# Design review: an antibody Fv against a Streptomyces PE domain-containing protein

Target, a PE domain-containing protein from Streptomyces (residues unprefixed): MTDPVISNLRPHVWNSEQSVAFEAAIEAINGVVAAYSALIAEAENSPFSQGLVTEYRTLRTECQQVRKALRAEDTENVARVRAAYAAKLRELRESGA

Starting Fv (heavy chain H:, light chain L:, each numbered sequentially): VH: QVQLQQSGPRLVRPSQTLSLTCAISGDSITAPYLFWSWIRQSPSRGLEWLGRTNVFRNVRNDYAVSVKSRITVNPDTSRNQFTLQLNSVTPEDTALYYCAREFGVIDIQDFAYWGQGTLVTVSS VL: QSALTQPASVSGSPGQSITISCTGTSSDVGNIDIVSWYQQHPDKAPKVLLYDVTKRPSGVSSRFSGSKSGNTASLTISGLQAEDQADYHCSSINSNGLTVFGGGTKLTVL

Modelled complex:
Amino acid sequence: MTDPVISNLRPHVWNSEQSVAFEAAIEAINGVVAAYSALIAEAENSPFSQGLVTEYRTLRTECQQVRKALRAEDTENVARVRAAYAAKLRELRESGA
Amino acid sequence: QVQLQQSGPRLVRPSQTLSLTCAISGDSITAPYLFWSWIRQSPSRGLEWLGRTNVFRNVRNDYAVSVKSRITVNPDTSRNQFTLQLNSVTPEDTALYYCAREFGVIDIQDFAYWGQGTLVTVSS
Amino acid sequence: QSALTQPASVSGSPGQSITISCTGTSSDVGNIDIVSWYQQHPDKAPKVLLYDVTKRPSGVSSRFSGSKSGNTASLTISGLQAEDQADYHCSSINSNGLTVFGGGTKLTVL
Repeated sequence: MTDPVISNLRPHVWNSEQSVAFEAAIEAINGVVAAYSALIAEAENSPFSQGLVTEYRTLRTECQQVRKALRAEDTENVARVRAAYAAKLRELRESGA
Repeated sequence: QVQLQQSGPRLVRPSQTLSLTCAISGDSITAPYLFWSWIRQSPSRGLEWLGRTNVFRNVRNDYAVSVKSRITVNPDTSRNQFTLQLNSVTPEDTALYYCAREFGVIDIQDFAYWGQGTLVTVSS
Repeated sequence: QSALTQPASVSGSPGQSITISCTGTSSDVGNIDIVSWYQQHPDKAPKVLLYDVTKRPSGVSSRFSGSKSGNTASLTISGLQAEDQADYHCSSINSNGLTVFGGGTKLTVL
């Protein structure tokens, strides 16, 4: 059994719930990054539209920046990021990407 | 632990510029998923979002159409703060002004942290 | 004119449930896809109750729930308590990506 004091430490100690939530958020971001990478590859094969490729690269870069900035101890931000990217990934998969 | 502390004059004369400052502690102004917003409130108009800045990409300064010609929101990363400047004020700009931290990623947007509010009166 | 319409006031008795609506009323807010709700007690800053239509931040009672149907989002408060007497605001994003607030609803607990 964990000591209640230990289970309540937060600033520099992750617990298993925070780690699971953070990993889920990162996984959702990674899924969206992969979806944009596939869209970029498709656009490059289909008459090399520079505008469309540039747009998808911009969107992918934004995802990578969110991933880099996200901190596991920011539990409310982790929950919001997870929700946003999980929904976006579902949308991109349903559109046939 | 996130706190937004407002400061600035509470009385401004018509035709002058309203200037307020919001100091941020417990967060960095540079986070890419956070926007830093000004919102005002009056009995006649309720809550009115005025504009925001995101320091990470300065092309993300967005302003409400109603004030776009008169408003500037300026970040100051060295002091971890941001300011509101509203030019050419009239008595209709009298309101309780809030700064707020705006979370914004994809289709999720909300204001979880607010400053204490500053009642600004525009009067001769 | 507000892009989001809320009733000006609602009332209920302790223990009852009430619902506050928030409806997009202009071409600028066609569907309410992005919705958050705020509670505001007198002389205090607003406090977020719900984001993403239904999600509660940590520390917000499960008596607060949200839904949407068509162009209307709803906040439901079950088990009314005296401390629920406050103003309630909805917020969304218009077609230009700019934040808009509803006009607010005063809840009176009888």

All structures here are computed, and every statement about binding is a prediction from the modeled interface, not a measurement.

## 1. H:Y33F and L:S58N

H:Y33 rests against V66, A69, L70 and N77, while L:S58 makes a backbone hydrogen bond to E76. The pair is predicted to diminish binding, so the starting design stands. L:N58 adds a hydrogen bond to E76, but H:F33 loses V66. The tyrosine hydroxyl may help seat the ring, though neither substitution is tested alone.

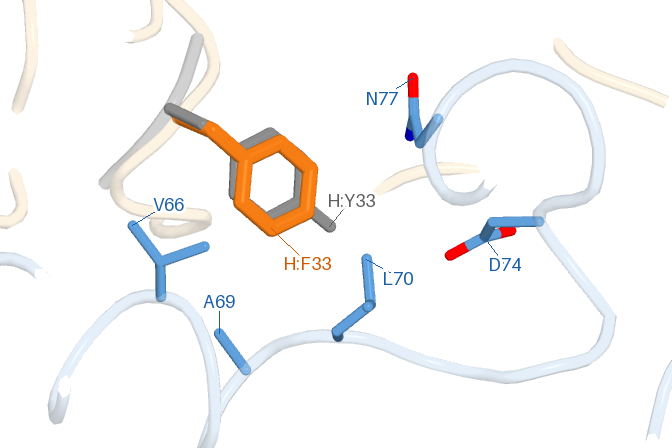
H:Y33F beside V66, A69, L70 and N77, with the old side chain gray, the new one orange and target residues blue. Dashes in these pictures mark polar contacts in a single prediction; a bond that most other predictions lack is treated as absent in the text.

## 2. H:R57N and H:N58S

In CDR-H2, H:R57 grazes Q65 and H:N58 has no lasting target contact. This mutant is predicted to bind much more tightly and becomes the best design so far. The new residues stay peripheral, but H:Y33 gains a hydrogen bond to the A69 backbone and H:F103 reaches N77. Any benefit seems indirect, perhaps from a better-seated Fv.

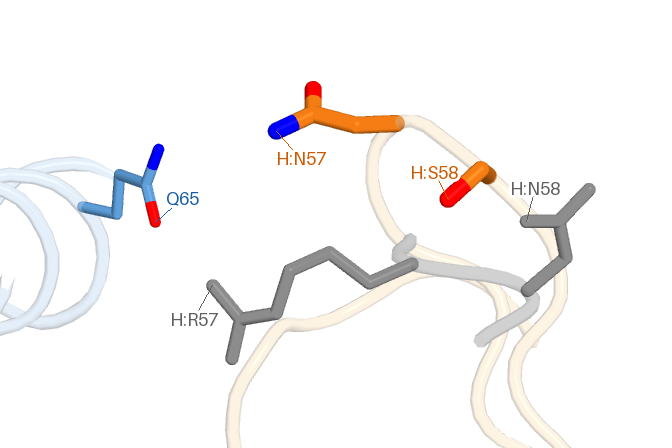
H:R57N and H:N58S near Q65, with the old binder laid onto the new pose.

## 3. H:F103Y and H:V105E

In CDR-H3, H:F103 lies against N77, R80 and V81, and H:V105 against A84 and Y85. Binding is predicted to be much weaker. No reliable placement emerges, so the new contacts are unknown. Burying a hydroxyl and a charge against this largely nonpolar helix face is a plausible cost.

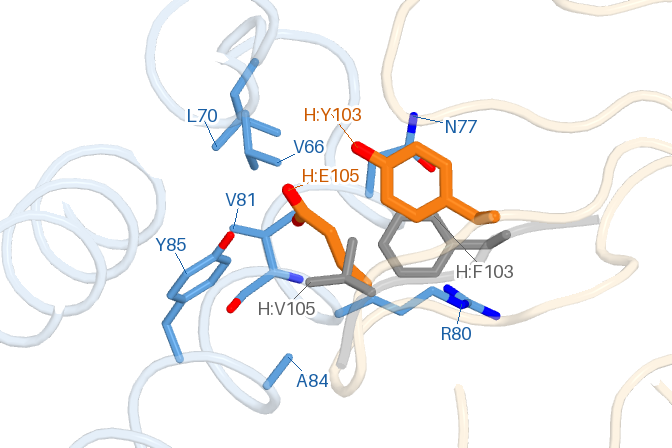
H:F103Y and H:V105E laid onto the earlier pose, near R80, V81, A84 and Y85.

## 4. H:I108N and L:S58T

H:I108 contacts R80, A83 and A84, and L:S58 has its backbone bond to E76. The substitutions are predicted to diminish binding sharply. The modeled complex is too uncertain to read, but a polar asparagine would probably cover the alanine methyl groups less well than isoleucine.

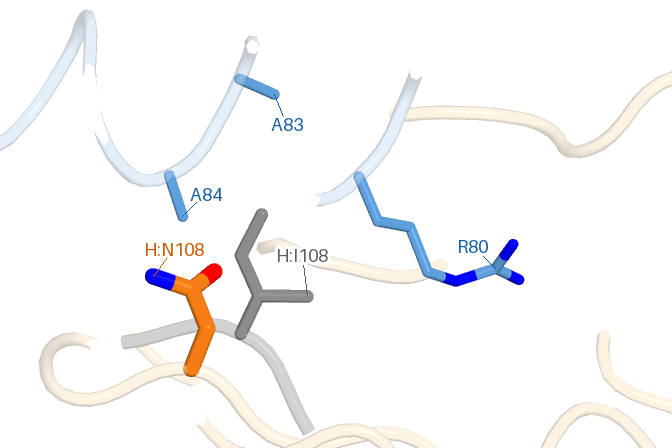
H:I108N beside R80, A83 and A84.

## 5. H:F56L and L:Y51N

H:F56 leans on Q65, and the framework residue L:Y51 on R80. The mutant is predicted to bind far more weakly. H:L56 keeps Q65, but L:N51 hardly reaches R80. H:R101 and H:F103 lose their hold on N77, and H:Y33 its bond to A69. Removing the aromatic rings may loosen the wider interface.

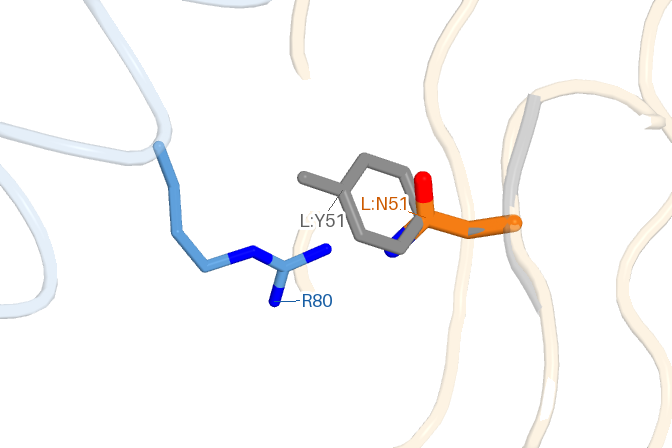
L:Y51N beside R80, with the old binder laid onto the new pose.

## 6. H:Y33P and H:L34F

H:Y33 spans V66, A69, L70 and N77 and bonds to the A69 backbone, whereas H:L34 has no stable partner. A large loss of binding is predicted. H:P33 retains only V66, and H:F34 just brushes N77. Although H:N57 gains a hydrogen bond to E62, CDR-H3 loses contacts with N77 and R80. Proline likely cannot fill the tyrosine's space and may distort CDR-H1.

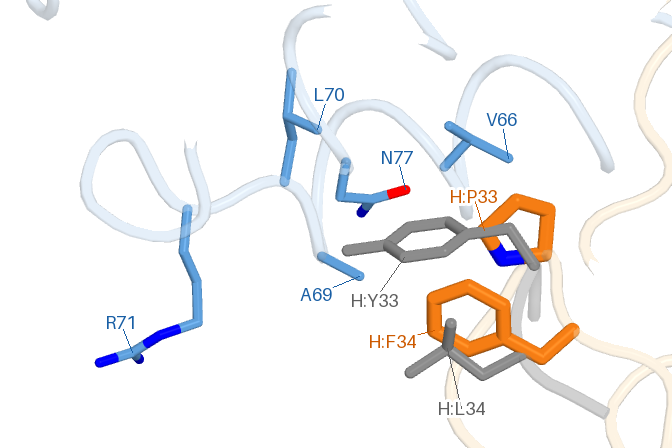
H:Y33P and H:L34F near V66, A69, L70 and N77.

## 7. H:S58N and H:I106F

H:S58 makes no consistent contact, while H:I106 sits against A84, Y85 and K88. This pair is predicted to boost binding, and both are carried forward. H:F106 keeps the same partners, H:N58 stays off the target, and H:Y33 loses its bond to A69. The larger ring may better cover Y85 and the aliphatic stem of K88, although its effect is not isolated.

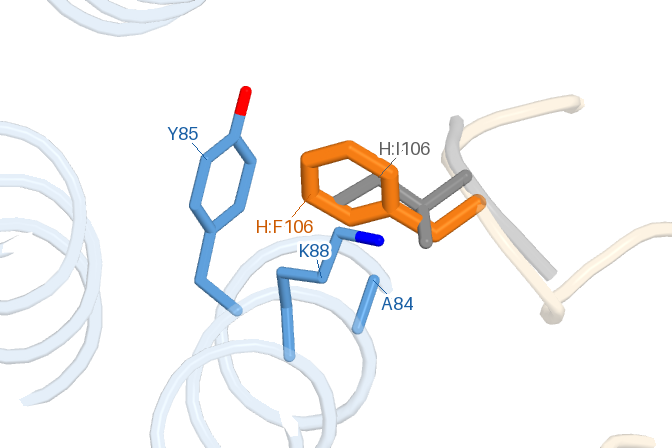
H:I106F beside A84, Y85 and K88.

## 8. H:N57T and L:S58T

H:N57 skims Q65, and L:S58 makes its backbone bond to E76. Predicted binding is essentially unchanged, and neither substitution is kept. H:T57 remains marginal, while L:T58 adds a hydrogen bond to E76, perhaps too exposed to matter. This tolerance points to H:I108N as the likelier problem in mutant 4.

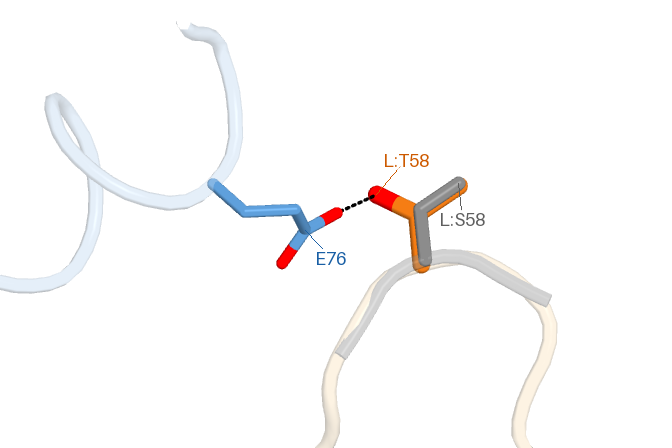
L:S58T beside E76.

## 9. H:V105T and H:F106I

H:V105 and H:F106 share A84 and Y85, with H:F106 also reaching K88. Compared with the best design so far, this mutant is predicted to bind much more weakly. H:I106 keeps those partners, but H:T105 trades its packing for a hydrogen bond to Y85. That bond apparently cannot repay the nonpolar surface given up at both positions.

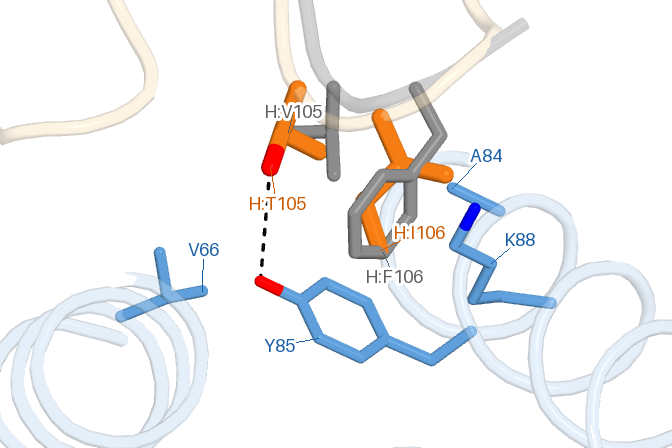
H:V105T and H:F106I near V66, A84, Y85 and K88.

## 10. L:Y51M and L:D52V

L:Y51 lies along R80, and L:D52 lightly touches A83. The changes are predicted to diminish binding. L:M51 still meets R80, but L:V52 leaves the target, H:I108 loses R80, and L:S58 loses its bond to E76. H:R101 now sits near the like-charged R80, suggesting that the flat tyrosine ring positions R80 better than flexible methionine does.

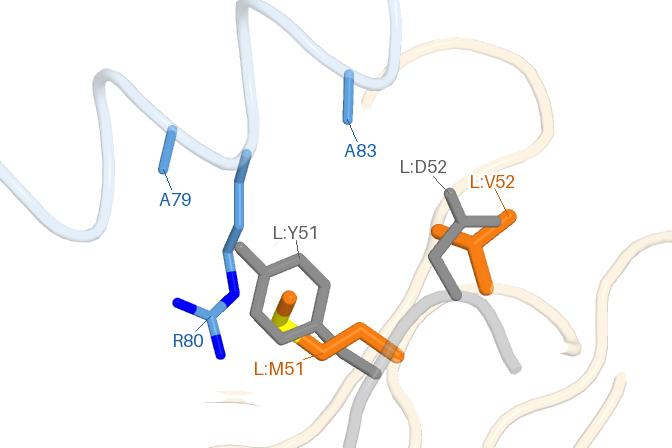
L:Y51M and L:D52V near A79, R80 and A83.

## 11. H:Y33F and H:F103W

H:Y33 covers V66, A69, L70 and N77, and H:F103 covers R80 and V81. Much weaker binding is predicted. H:W103 keeps its partners and hydrogen-bonds to N77, but H:F33 retains only N77, H:R101 loses its bond there, and H:I108 loses R80. The bulky indole may crowd its neighbors, compounding any cost of removing the hydroxyl.

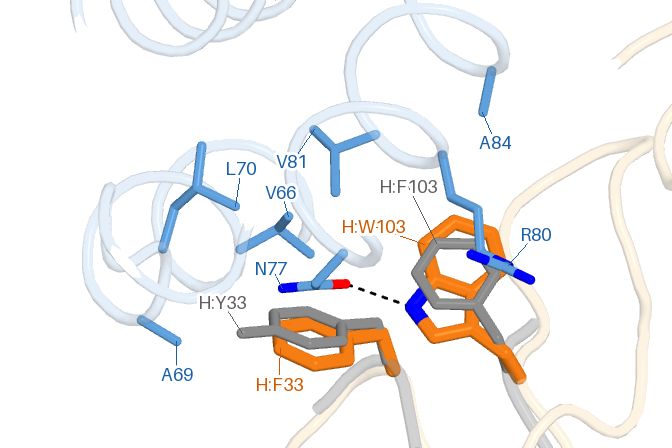
H:Y33F and H:F103W among V66, A69, L70, N77, R80 and V81.

## 12. H:V105I and L:P57Y

H:V105 contacts A84 and Y85, while L:P57 only grazes E76 and R80. Together the substitutions are predicted to diminish binding greatly. Yet H:I105 adds V66, L:Y57 settles against E76 and R80, and L:S58 packs against E76. The contacts do not explain the loss, though strain from larger side chains is possible.

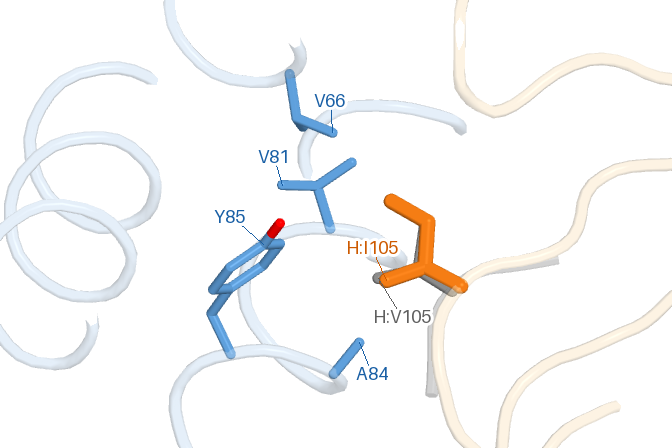
H:V105I near V66, V81, A84 and Y85.

## 13. H:D110L and L:S58V

H:D110 forms a salt bridge with R80, and L:S58 has the backbone bond to E76. The mutant is predicted to bind far more weakly. H:L110 touches R80 without pairing its charge, and H:R101 lies close to that arginine. L:V58 disengages and L:K55 loses A83, though H:Y113 gains a hydrogen bond to E76. Uncompensated positive charge is a likely contributor.

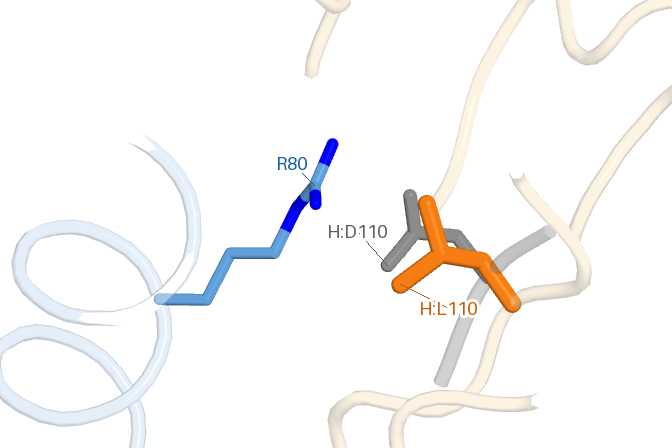
H:D110L beside R80.

## 14. H:T30N, H:A31T and L:P57N

H:T30 and H:A31 in CDR-H1 have no persistent contacts, and L:P57 sits at the fringe of E76 and R80. The combination is predicted to boost binding and becomes the best design so far. L:N57 hydrogen-bonds to R80 and H:Y113 to E76, while L:S58 swaps its backbone bond for packing against E76. The new bonds plausibly help, but H:N30 and H:T31, still off the target, could contribute through loop shape.

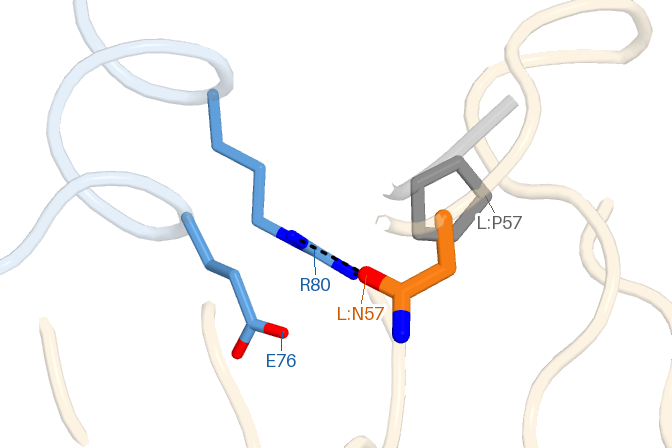
L:P57N beside E76 and R80.

## 15. H:N57T and H:F103Q

H:N57 brushes Q65, and H:F103 rests on N77, R80 and V81. Predicted binding falls steeply. H:T57 leaves the target and H:Q103 keeps only R80. H:R101 trades N77 for a salt bridge with D74, H:Y33 bonds to N77, and contacts with E76 are lost. Since mutant 8 tolerates H:N57T, loss of the ring over V81 is the likelier cause.

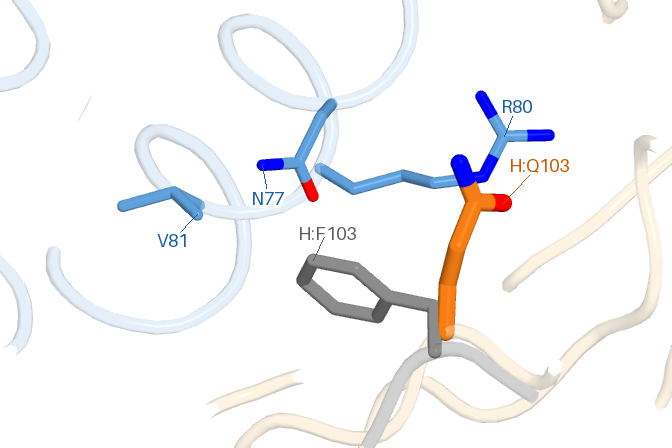
H:F103Q beside N77, R80 and V81.

## 16. L:Y51M and L:N57D

Both residues engage R80, L:Y51 through packing and L:N57 through a hydrogen bond. This mutant is predicted to bind more weakly. L:M51 stays in contact and L:D57 forms a salt bridge with R80, but H:F103 loses N77 and L:S58 loses E76. As in mutant 10, H:R101 ends up near R80, so the added charge may not offset removing the tyrosine.

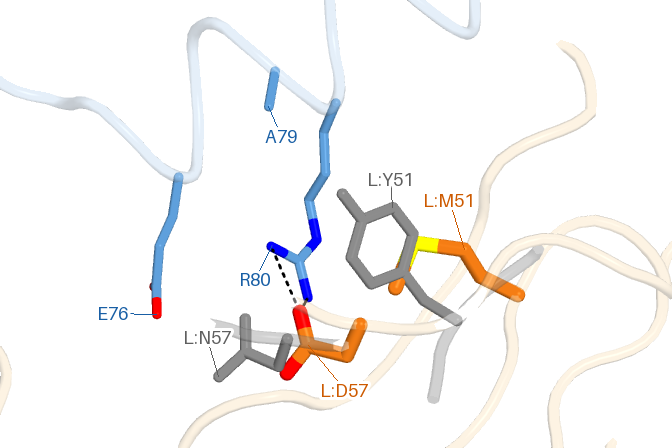
L:Y51M and L:N57D near E76, A79 and R80.

## 17. H:V105T and H:F106I

The substitutions of mutant 9 recur on the newer background, where both residues meet A84 and Y85 and H:F106 also meets K88. They are again predicted to diminish binding greatly. H:I106 holds its partners, H:T105 only skims V66, A84 and Y85, and L:S58 loses E76. The repeat supports a preference for nonpolar coverage here without separating the two positions.

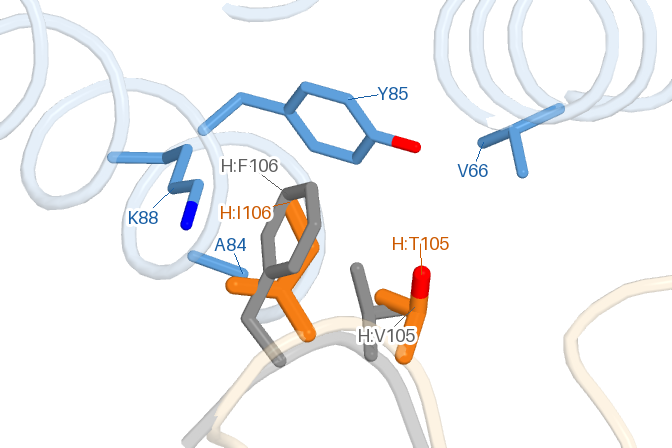
H:V105T and H:F106I beside V66, A84, Y85 and K88.

## 18. H:R60Y, H:F103D and H:Y113L

H:R60 lightly touches E62, H:F103 covers N77, R80 and V81, and H:Y113 hydrogen-bonds to E76. The mutant is predicted to bind much more weakly. Its placement is too uncertain to assign contacts. A carboxylate against V81 is probably costly, and leucine cannot supply the side-chain bond to E76.

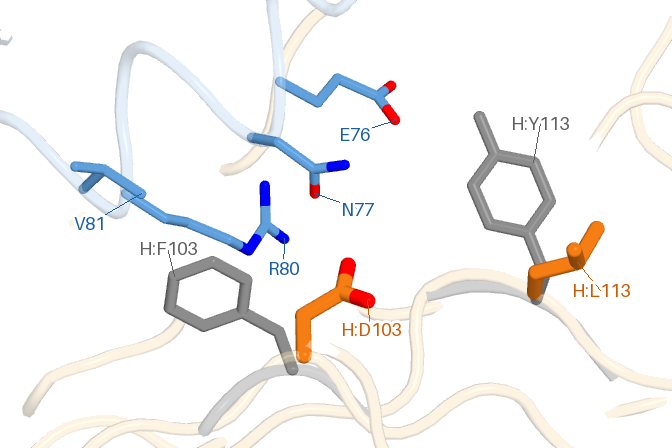
H:F103D and H:Y113L laid onto the earlier pose, near E76, N77, R80 and V81.

## The final design and what the predictions favor

Mutant 14 is the best overall and is predicted to bind much more tightly than the start, with a confidently modeled interface. It carries H:T30N, H:A31T, H:R57N, H:I106F and L:P57N, while H:N58 is back to its starting identity.

Final sequence: VH: QVQLQQSGPRLVRPSQTLSLTCAISGDSINTPYLFWSWIRQSPSRGLEWLGRTNVFNNVRNDYAVSVKSRITVNPDTSRNQFTLQLNSVTPEDTALYYCAREFGVFDIQDFAYWGQGTLVTVSS VL: QSALTQPASVSGSPGQSITISCTGTSSDVGNIDIVSWYQQHPDKAPKVLLYDVTKRNSGVSSRFSGSKSGNTASLTISGLQAEDQADYHCSSINSNGLTVFGGGTKLTVL

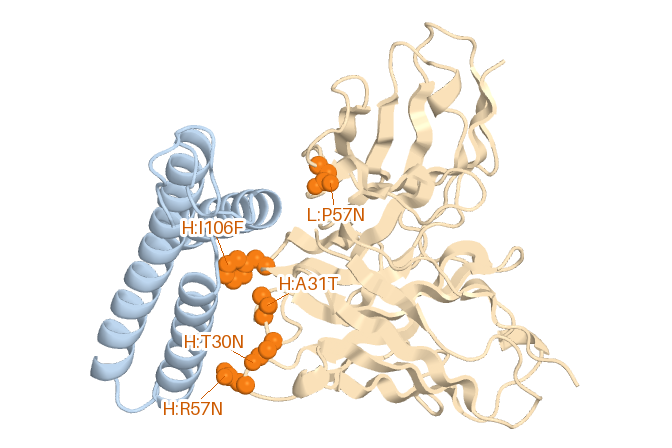
The final complex, with the target pale blue, the binder pale orange and side chains that differ from the start as orange spheres.

The predictions favor a nonpolar CDR-H3 surface along the target helix from N77 to K88: phenylalanine at H:103 and H:106, valine at H:105 and isoleucine at H:108. Beside it, H:Y33 links V66, A69 and L70 with N77, H:P32 meets A69, H:F56 meets Q65, and H:R101 hydrogen-bonds to N77.

R80 appears best served by an acid at H:110, an aromatic ring at L:51 and a neutral hydrogen-bonding partner at L:57. At the rim, small polar residues suit H:57 and L:58, and extra bonds from L:58 to E76 bring no evident gain.

The predictions disfavor polar or charged replacements in the nonpolar patch, extra bulk at H:103, H:105 or L:57, and removal of H:Y33, L:Y51 or H:D110. Because every mutant combines substitutions, these preferences for single positions remain inferences.